The target is the head-tail adaptor protein from Deinococcus.

Target sequence: MTSVATVIDLVPGAVGVLGEPTAPSWAPREGTLPCASFPISRQGLERAQLLKVTATREVFLNPIPLNPSTTRLNVDGTTYAVKDSREWPQVTVVLAEEVN

Starting antibody Fv, with VH and VL each numbered sequentially: VH: EVQLEQSGAELMKPGASVKISCKATGYKITDDNLEWIKQRPGHSLEWIGEINQQLGRTYYNEKVKGKVTFTADASSNTAYMQLSSLTSEDSAVYYCARDKEPFAYWGQGTTLTVSS VL: DIELTQSPATLSVTPGDSVSLSCRASQSVIFALHWYQQKSHESPRLLIKYASDLESGIPSRFSGSGSGTDFTLSINSVETEDFGVYFCQQSGGDVYTFGGGTKLDIK

The predicted pose of the binder on its target:
């Protein structure tokens, strides 16, 4: 693994001083994780098409649970949406698409 | 229970064409990639390619370009590999396999003999 | 294409010995390396998926290790039913390839 990732979580908004709900925000976790990032493979693209999502990268991490609806990854300075996460005993495989 | 049953052995003359079948039971053949693999006697396995009928895709190893054609019939749950312009180099056992990341289920193999 | 080089080509052992089989990839396949056993006149049988994940129904004396380009299949205390040919296969590239195989023979 030759890259580093930071996990970014969707954090619920605080309740305002008048009791109103506030917007959630994206917050990076502390620390980095080793990872390997590649352009999406043919096999990954087929899986993305079957899941009806768009993805441009495959990111490999040490085993970690990730929830696509609440998780993003920053890999070497680029932020990606998690479009699919598959956990194997030794690796988590993420299908990702750049947010910006 | 997942099973892949292939058609029987074929004895063919050079220049002919042959169609080998692979019938699936226990799952829909359109759900996953179906792989085709060649093994000549005393040799390793050679990946020929795959068909994904759900995506309408076939992918062939460049080494077999123009030699093989994959099709599948969802109503009979059967995949086919057609080999054309047969030569003695096509004599081999041919396997189909379900790609369930990776090839967890294999057919029993079909022996093709091409003799002059 | 990603070339897989298996060594040794043949390994003669006595039942009860422990052995290691090597598979080297010409470029990194990360973890996308799988191991199969093939006995005479049979279809290949999946043993190990994604370098180290033991397939359901395979005895625990089989194990896999490695990542990137160097992979090992280990058999702890070989049994007579284990004799046959072992192949590695990669799914990291667009074209899937197999190694040349290692024949495990009884001594």
């Amino acid at each position: 693994m030759t890259s580093v990732a930071t996990v970014i979580d969707l954090v619920p908004g605080a309740v305002g001083v008048l009791g109103e709900p506030t917007a959630p925000s994206w917050a990076p976790r502390e620390g980095t994780l080793p990872c390997a990032s590649f352009p999406i493979s043919r096999q990954g693209l087929e899986r993305a098409q079957l899941l009806k999502v768009t993805a441009t990268r495959e990111v490999f991490l040490n085993p970690i649970p990730l929830n696509p609806s609440t998780t993003r990854l920053n890999v070497d300075g680029t932020t990606y949406a998690v479009k699919d996460s598959r956990e194997w005993p030794q690796v988590t495989v993420v299908l990702a698409e750049e947010v910006n | 229970e997942v099973q892949l049953e292939q058609s029987g052995a074929e004895l063919m003359k050079p220049g002919a064409s042959v169609k080998i079948s692979c019938k699936a039971t226990g799952y829909k053949i359109t759900d996953d990639n179906l792989e085709w693999i060649k093994q000549r006697p005393g040799h390793s396995l050679e990946w020929i390619g795959e068909i994904n009928q759900q995506l309408g895709r076939t992918y062939y190893n460049e080494k077999v370009k123009g030699k093989v054609t994959f099709t599948a019939d969802a109503s009979s749950n059967t995949a086919y590999m057609q080999l054309s312009s047969l030569t003695s180099e096509d004599s081999a056992v041919y396997y189909c396999a379900r790609d369930k990341e990776p090839f967890a289920y294999w057919g029993q193999g079909t022996t093709l003999t091409v003799s002059s | 294409d990603i070339e897989l080089t298996q060594s040794p080509a043949t390994l003669s052992v006595t039942p009860g010995d422990s052995v290691s089989l090597s598979c080297r990839a010409s470029q990194s396949v990360i973890f996308a390396l799988h191991w199969y056993q093939q006995k005479s006149h049979e279809s290949p049988r999946l043993l190990i998926k994604y370098a180290s994940d033991l397939e359901s129904g395979i005895p625990s004396r089989f194990s896999g290790s490695g990542s990137g380009t160097d992979f090992t299949l280990s058999i702890n205390s070989v049994e007579t039913e284990d004799f046959g040919v072992y192949f590695c296969q990669q799914s990291g590239g667009d074209v899937y390839t197999f190694g040349g195989g290692t024949k495990l023979d009884i001594k």

All structures and outcomes below are computed predictions, and none has been checked at the bench.

## Variant 1: VL 32 and 92

Problem: Is changing VL alanine 32 to tyrosine and VL glycine 92 to methionine a predicted improvement on the starting design?

Solution: Yes, and this becomes the running best. Neither original residue touches the target consistently, whereas both new side chains rest against target Phe60, and VL Met92 also reaches target Phe38. Covering this aromatic patch probably helps, though neither replacement can be credited alone.

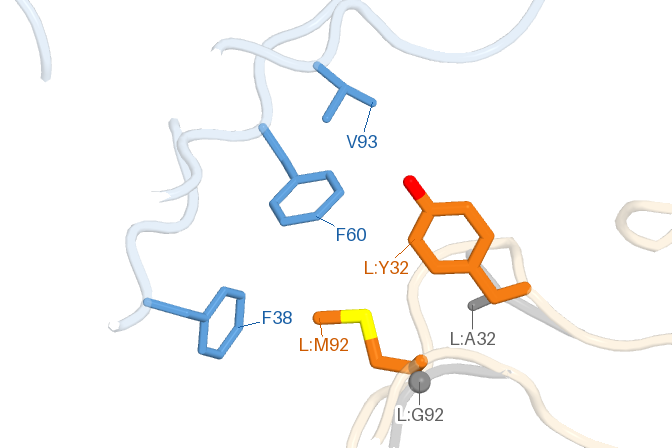
VL alanine 32 to tyrosine and glycine 92 to methionine, with old side chains gray, new ones orange, and target Phe38, Phe60 and Val93 blue. The close-ups each come from a single predicted structure, whose polar contacts are dashed; the discussion ignores those that don't recur across predictions.

## Variant 2: VH 55 and VL 93

Problem: Do VH leucine 55 to methionine and VL glycine 93 to serine make predicted binding less effective?

Solution: Yes, far less. In the running best, VH Leu55 lies against target Gln49 and Leu50, and the VL Gly93 backbone hydrogen-bonds to target Gln43. The variant cannot be placed reliably on the target, so the cause stays unclear.

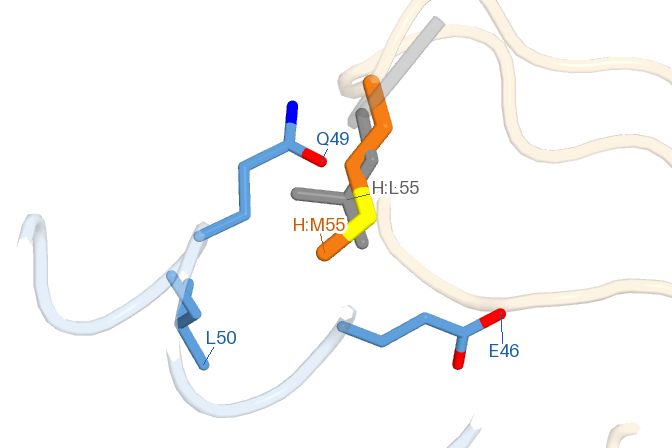
VH leucine 55 to methionine, with target Glu46, Gln49 and Leu50.

## Variant 3: VH 55 and VL 96

Problem: Do VH leucine 55 to valine and VL tyrosine 96 to histidine improve binding?

Solution: No, predicted binding falls. Valine still touches target Gln49 but loses the backbone hydrogen bond to it and the contact with Leu50. Histidine only grazes target Arg42 and Gln43, where tyrosine hydrogen-bonds to Gln43. Either replacement could be responsible.

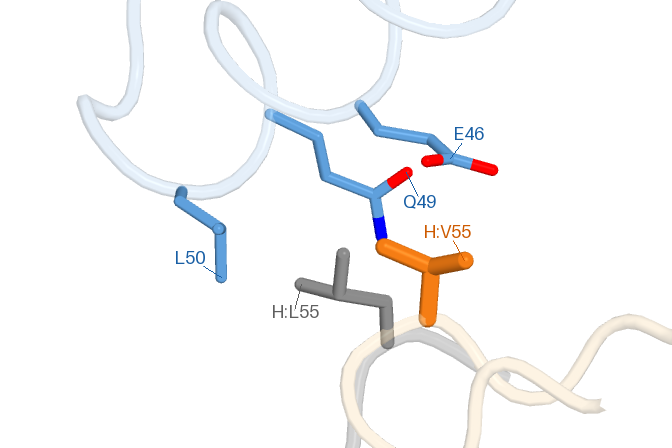
VH leucine 55 to valine, with target Glu46, Gln49 and Leu50.

## Variant 4: VH 55

Problem: Is VH leucine 55 to phenylalanine an improvement over the running best?

Solution: No, it is a large predicted step backward, with no dependable bound structure. The rigid ring may not fit where leucine meets Gln49 and Leu50 on the target helix.

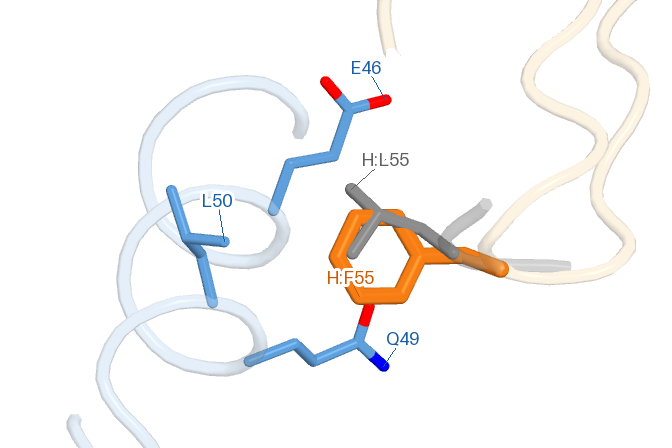
VH leucine 55 to phenylalanine, with target Glu46, Gln49 and Leu50.

## Variant 5: VL 96

Problem: Does VL tyrosine 96 to proline render the binder less effective?

Solution: Yes, it is predicted to. Tyrosine both presses against target Gln43 and hydrogen-bonds to it, while proline makes no lasting contact. Proline's short ring and lack of a polar tip probably explain the loss.

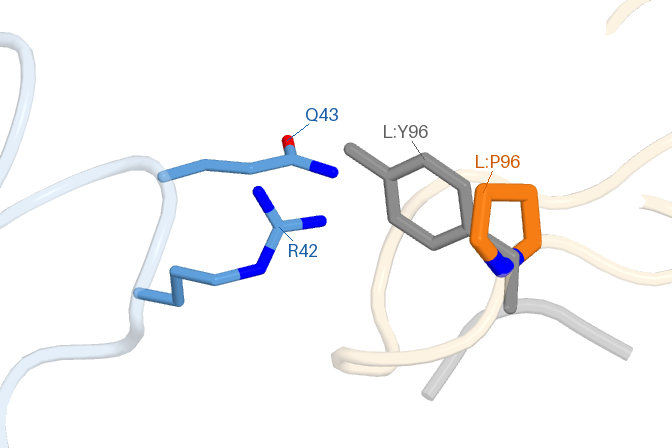
VL tyrosine 96 to proline, with target Arg42 and Gln43.

## Variant 6: VL 31

Problem: Does VL phenylalanine 31 to leucine make the antibody bind better?

Solution: No, predicted binding is much worse. Phenylalanine nestles against target Trp88, Gln90 and Val91, while the leucine variant has no trustworthy placement to compare. Hydrophobic character alone seems insufficient here.

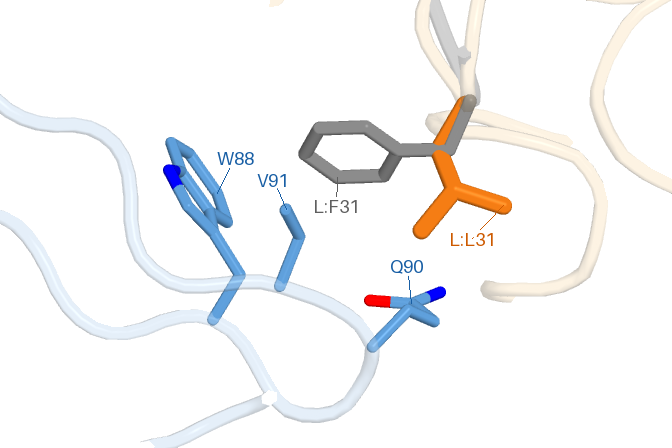
VL phenylalanine 31 to leucine, overlaid on the earlier design's pose, with target Trp88, Gln90 and Val91.

## Variant 7: VH 33

Problem: Is VH asparagine 33 to lysine an improvement over the running best?

Solution: Yes, a predicted improvement, and it is carried forward. A neutral hydrogen bond to target Glu46 becomes a salt bridge. Pairing opposite charges apparently outweighs both repulsion from nearby target Arg42 and the contacts lost elsewhere in VH.

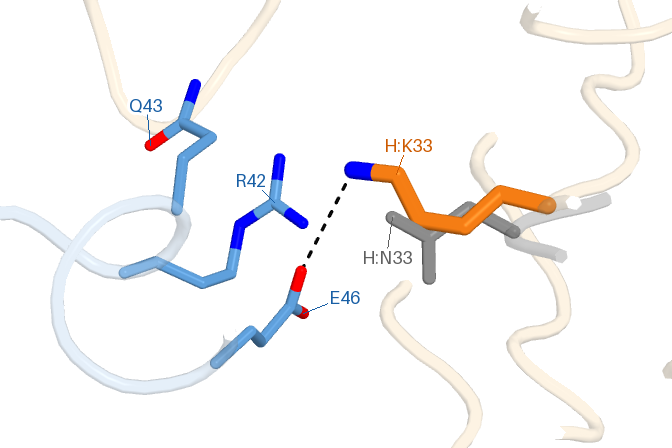
VH asparagine 33 to lysine, with target Arg42, Gln43 and Glu46.

## Variant 8: VH 55

Problem: Does VH leucine 55 to tyrosine render the binder less effective?

Solution: Yes, far less in the prediction. Leucine's packing against target Glu46, Gln49 and Leu50 gives way to a hydrogen bond with the Leu50 backbone. As with phenylalanine, an aromatic ring seems ill suited to this helix surface.

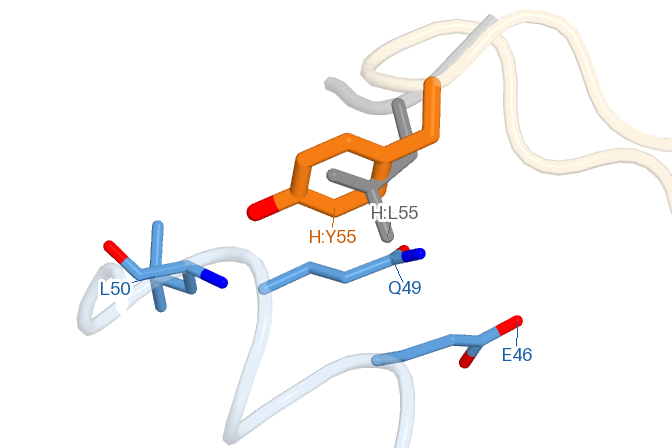
VH leucine 55 to tyrosine, with target Glu46, Gln49 and Leu50.

## Variant 9: VH 33 and VL 50

Problem: Do VH lysine 33 to arginine and VL tyrosine 50 to phenylalanine strengthen binding?

Solution: No, modelled binding weakens. Arginine keeps the salt bridge to target Glu46, and phenylalanine keeps the packing against target Trp88 and the backbone hydrogen bond to Gln90. These contacts do not explain the decline.

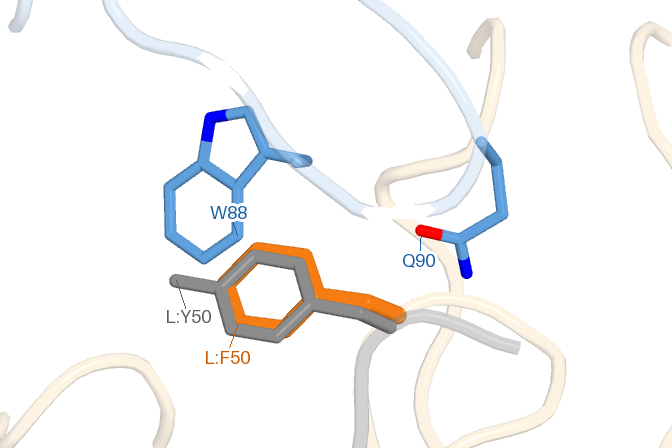
VL tyrosine 50 to phenylalanine, with target Trp88 and Gln90.

## Variant 10: VL 31

Problem: Is VL phenylalanine 31 to tryptophan an improvement over the running best?

Solution: No, it is a predicted step backward. Tryptophan stays against target Val91 but loses Trp88 and Gln90, and VL Tyr50 loses its backbone hydrogen bond to target Gln90. The larger ring may sit awkwardly here.

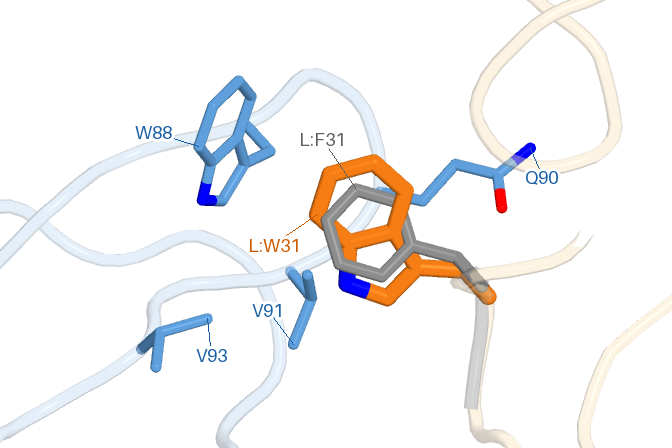
VL phenylalanine 31 to tryptophan, with target Trp88, Gln90, Val91 and Val93.

## Variant 11: VL 31

Problem: Does VL phenylalanine 31 to proline render the binder less effective?

Solution: No, it is predicted to be more effective and becomes the running best. Proline retains contact with target Trp88 and Val91 and trades Gln90 for Val93. Neighbouring VL Ile30 shifts from target Phe38 and Phe60 to Gln90. Proline's compact ring and restricted backbone may fit the loop to these hydrophobic strand residues in a way leucine and tryptophan cannot.

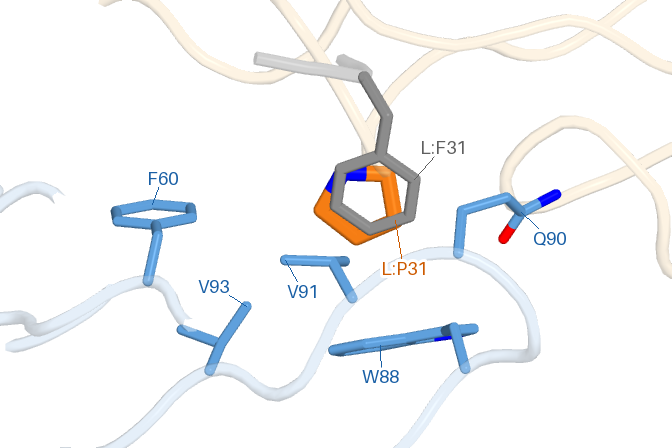
VL phenylalanine 31 to proline, with target Phe60, Trp88, Gln90, Val91 and Val93.

## Variant 12: VL 30

Problem: Does VL isoleucine 30 to valine make the antibody bind better?

Solution: No, predicted binding is about the same, so isoleucine stays. Valine keeps the contact with target Gln90 and adds Val91, suggesting that isoleucine's extra carbon matters little.

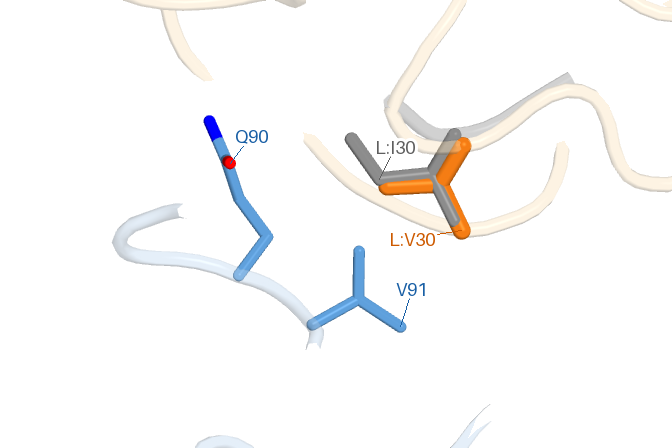
VL isoleucine 30 to valine, with target Gln90 and Val91.

## Variant 13: VL 52

Problem: Is VL serine 52 to tyrosine an improvement over the running best?

Solution: No, it is a computed step backward. Serine hydrogen-bonds to target Gln90, whereas tyrosine only leans against it. This loop glutamine seems to prefer a small polar partner.

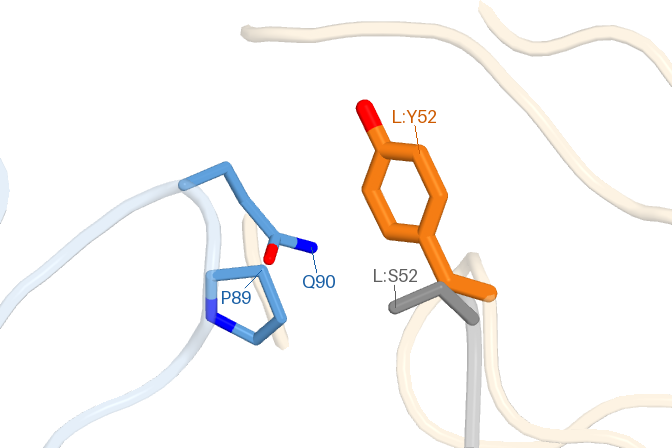
VL serine 52 to tyrosine, with target Pro89 and Gln90.

## Variant 14: VH 59

Problem: Does VH tyrosine 59 to aspartate render the binder less effective?

Solution: Yes, weaker binding is expected. Aspartate still touches target Arg42 but brings negative charge close to target Glu46, which probably repels it. VH Arg57 also loses its hydrogen bond to target Gln49.

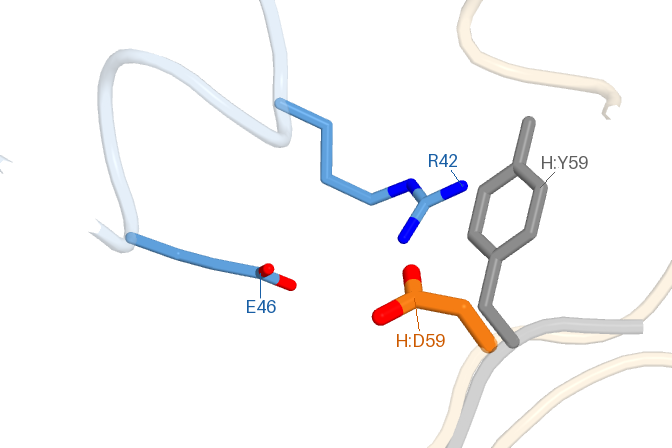
VH tyrosine 59 to aspartate, with target Arg42 and Glu46.

## Variant 15: VH 33

Problem: Does VH lysine 33 to asparagine strengthen binding?

Solution: No, predicted binding drops. The salt bridge to target Glu46 reverts to a hydrogen bond, and VH Gln54 loses touch with target Leu50. This supports the idea that lysine's charge helps.

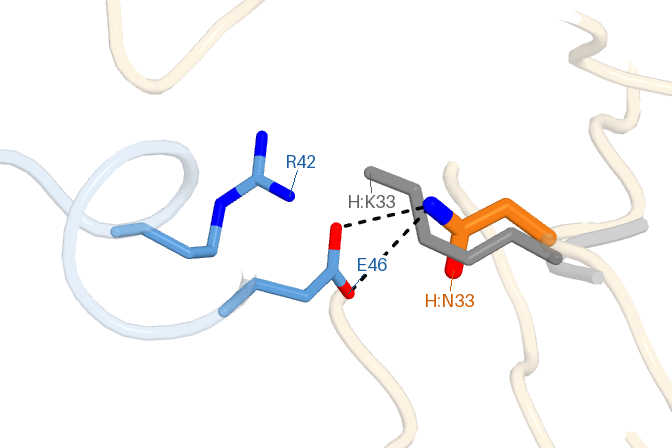
VH lysine 33 to asparagine, with target Arg42 and Glu46.

## Variant 16: VL 32 and 91

Problem: Are VL tyrosine 32 to arginine and VL serine 91 to threonine together an improvement?

Solution: No, they are a predicted step backward. Arginine gives up tyrosine's contact with target Phe60 and puts positive charge near target Arg86. Threonine preserves the backbone hydrogen bond to target Gln43. Arginine looks the likelier cause, but it is not tested alone.

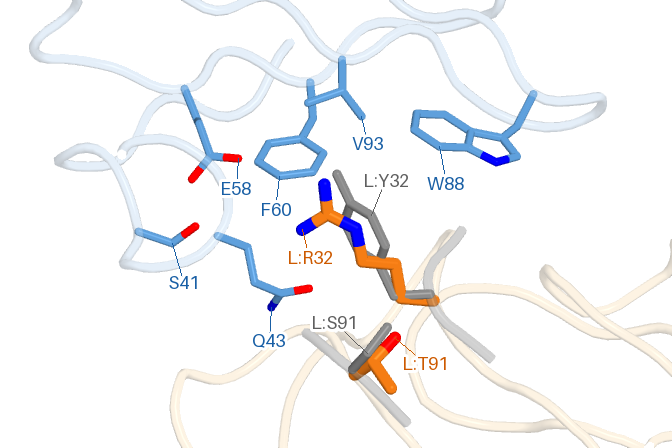
VL tyrosine 32 to arginine and serine 91 to threonine, with target residues including Gln43, Glu58, Phe60 and Trp88.

## Variant 17: VH 33

Problem: Does VH lysine 33 to arginine, on its own, render the binder less effective?

Solution: Yes, predicted binding is far weaker. Both residues form a salt bridge with target Glu46 and sit near target Arg42, so the contacts leave the drop unexplained. Arginine's broader tip may be harder to accommodate.

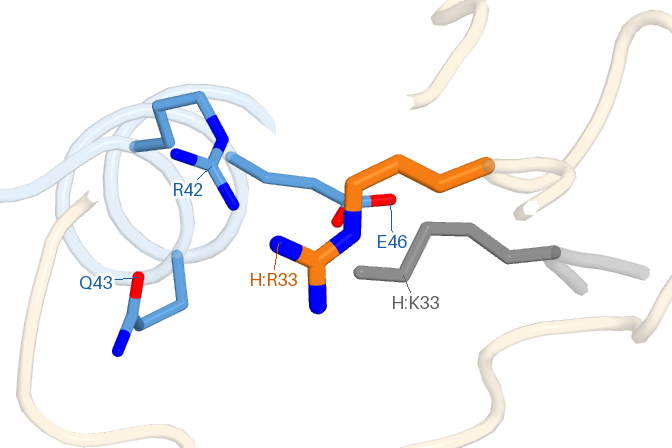
VH lysine 33 to arginine, with target Arg42, Gln43 and Glu46.

## What the target wants

The overall best is variant 11, predicted to bind far better than the start. It carries VH asparagine 33 to lysine, plus VL phenylalanine 31 to proline, alanine 32 to tyrosine and glycine 92 to methionine.

Final sequence: VH: EVQLEQSGAELMKPGASVKISCKATGYKITDDKLEWIKQRPGHSLEWIGEINQQLGRTYYNEKVKGKVTFTADASSNTAYMQLSSLTSEDSAVYYCARDKEPFAYWGQGTTLTVSS VL: DIELTQSPATLSVTPGDSVSLSCRASQSVIPYLHWYQQKSHESPRLLIKYASDLESGIPSRFSGSGSGTDFTLSINSVETEDFGVYFCQQSMGDVYTFGGGTKLDIK

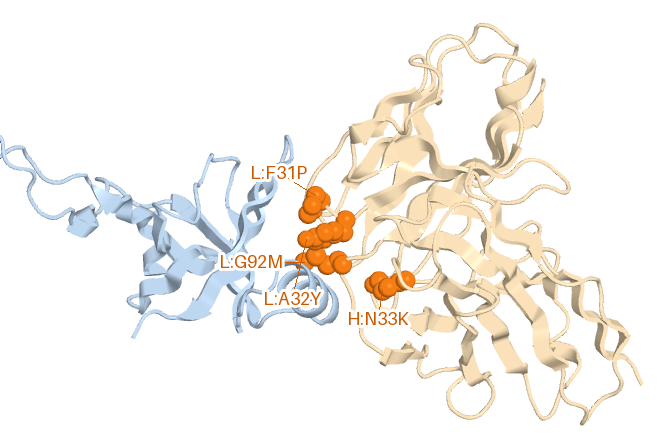
The final complex, with the target pale blue, the binder pale orange and side chains that differ from the start as orange spheres.

Along the target's helical surface, the predictions favor lysine at VH 33 to pair with target Glu46, leucine at VH 55, and tyrosines at VH 59 and VL 96 against target Arg42 and Gln43, respectively. On the target's hydrophobic strands, they favor proline at VL 31 against Trp88, Val91 and Val93, with VL Tyr32 and Met92 together covering target Phe60. A small hydrogen-bonding serine suits VL 52, while VL 30 accepts isoleucine or valine.

The predictions disfavor aromatic rings at VH 55, arginine at VH 33, aspartate at VH 59, leucine or tryptophan at VL 31, tyrosine at VL 52 and proline at VL 96. Matching charge or hydrophobicity appears to help only when the side chain's shape also fits.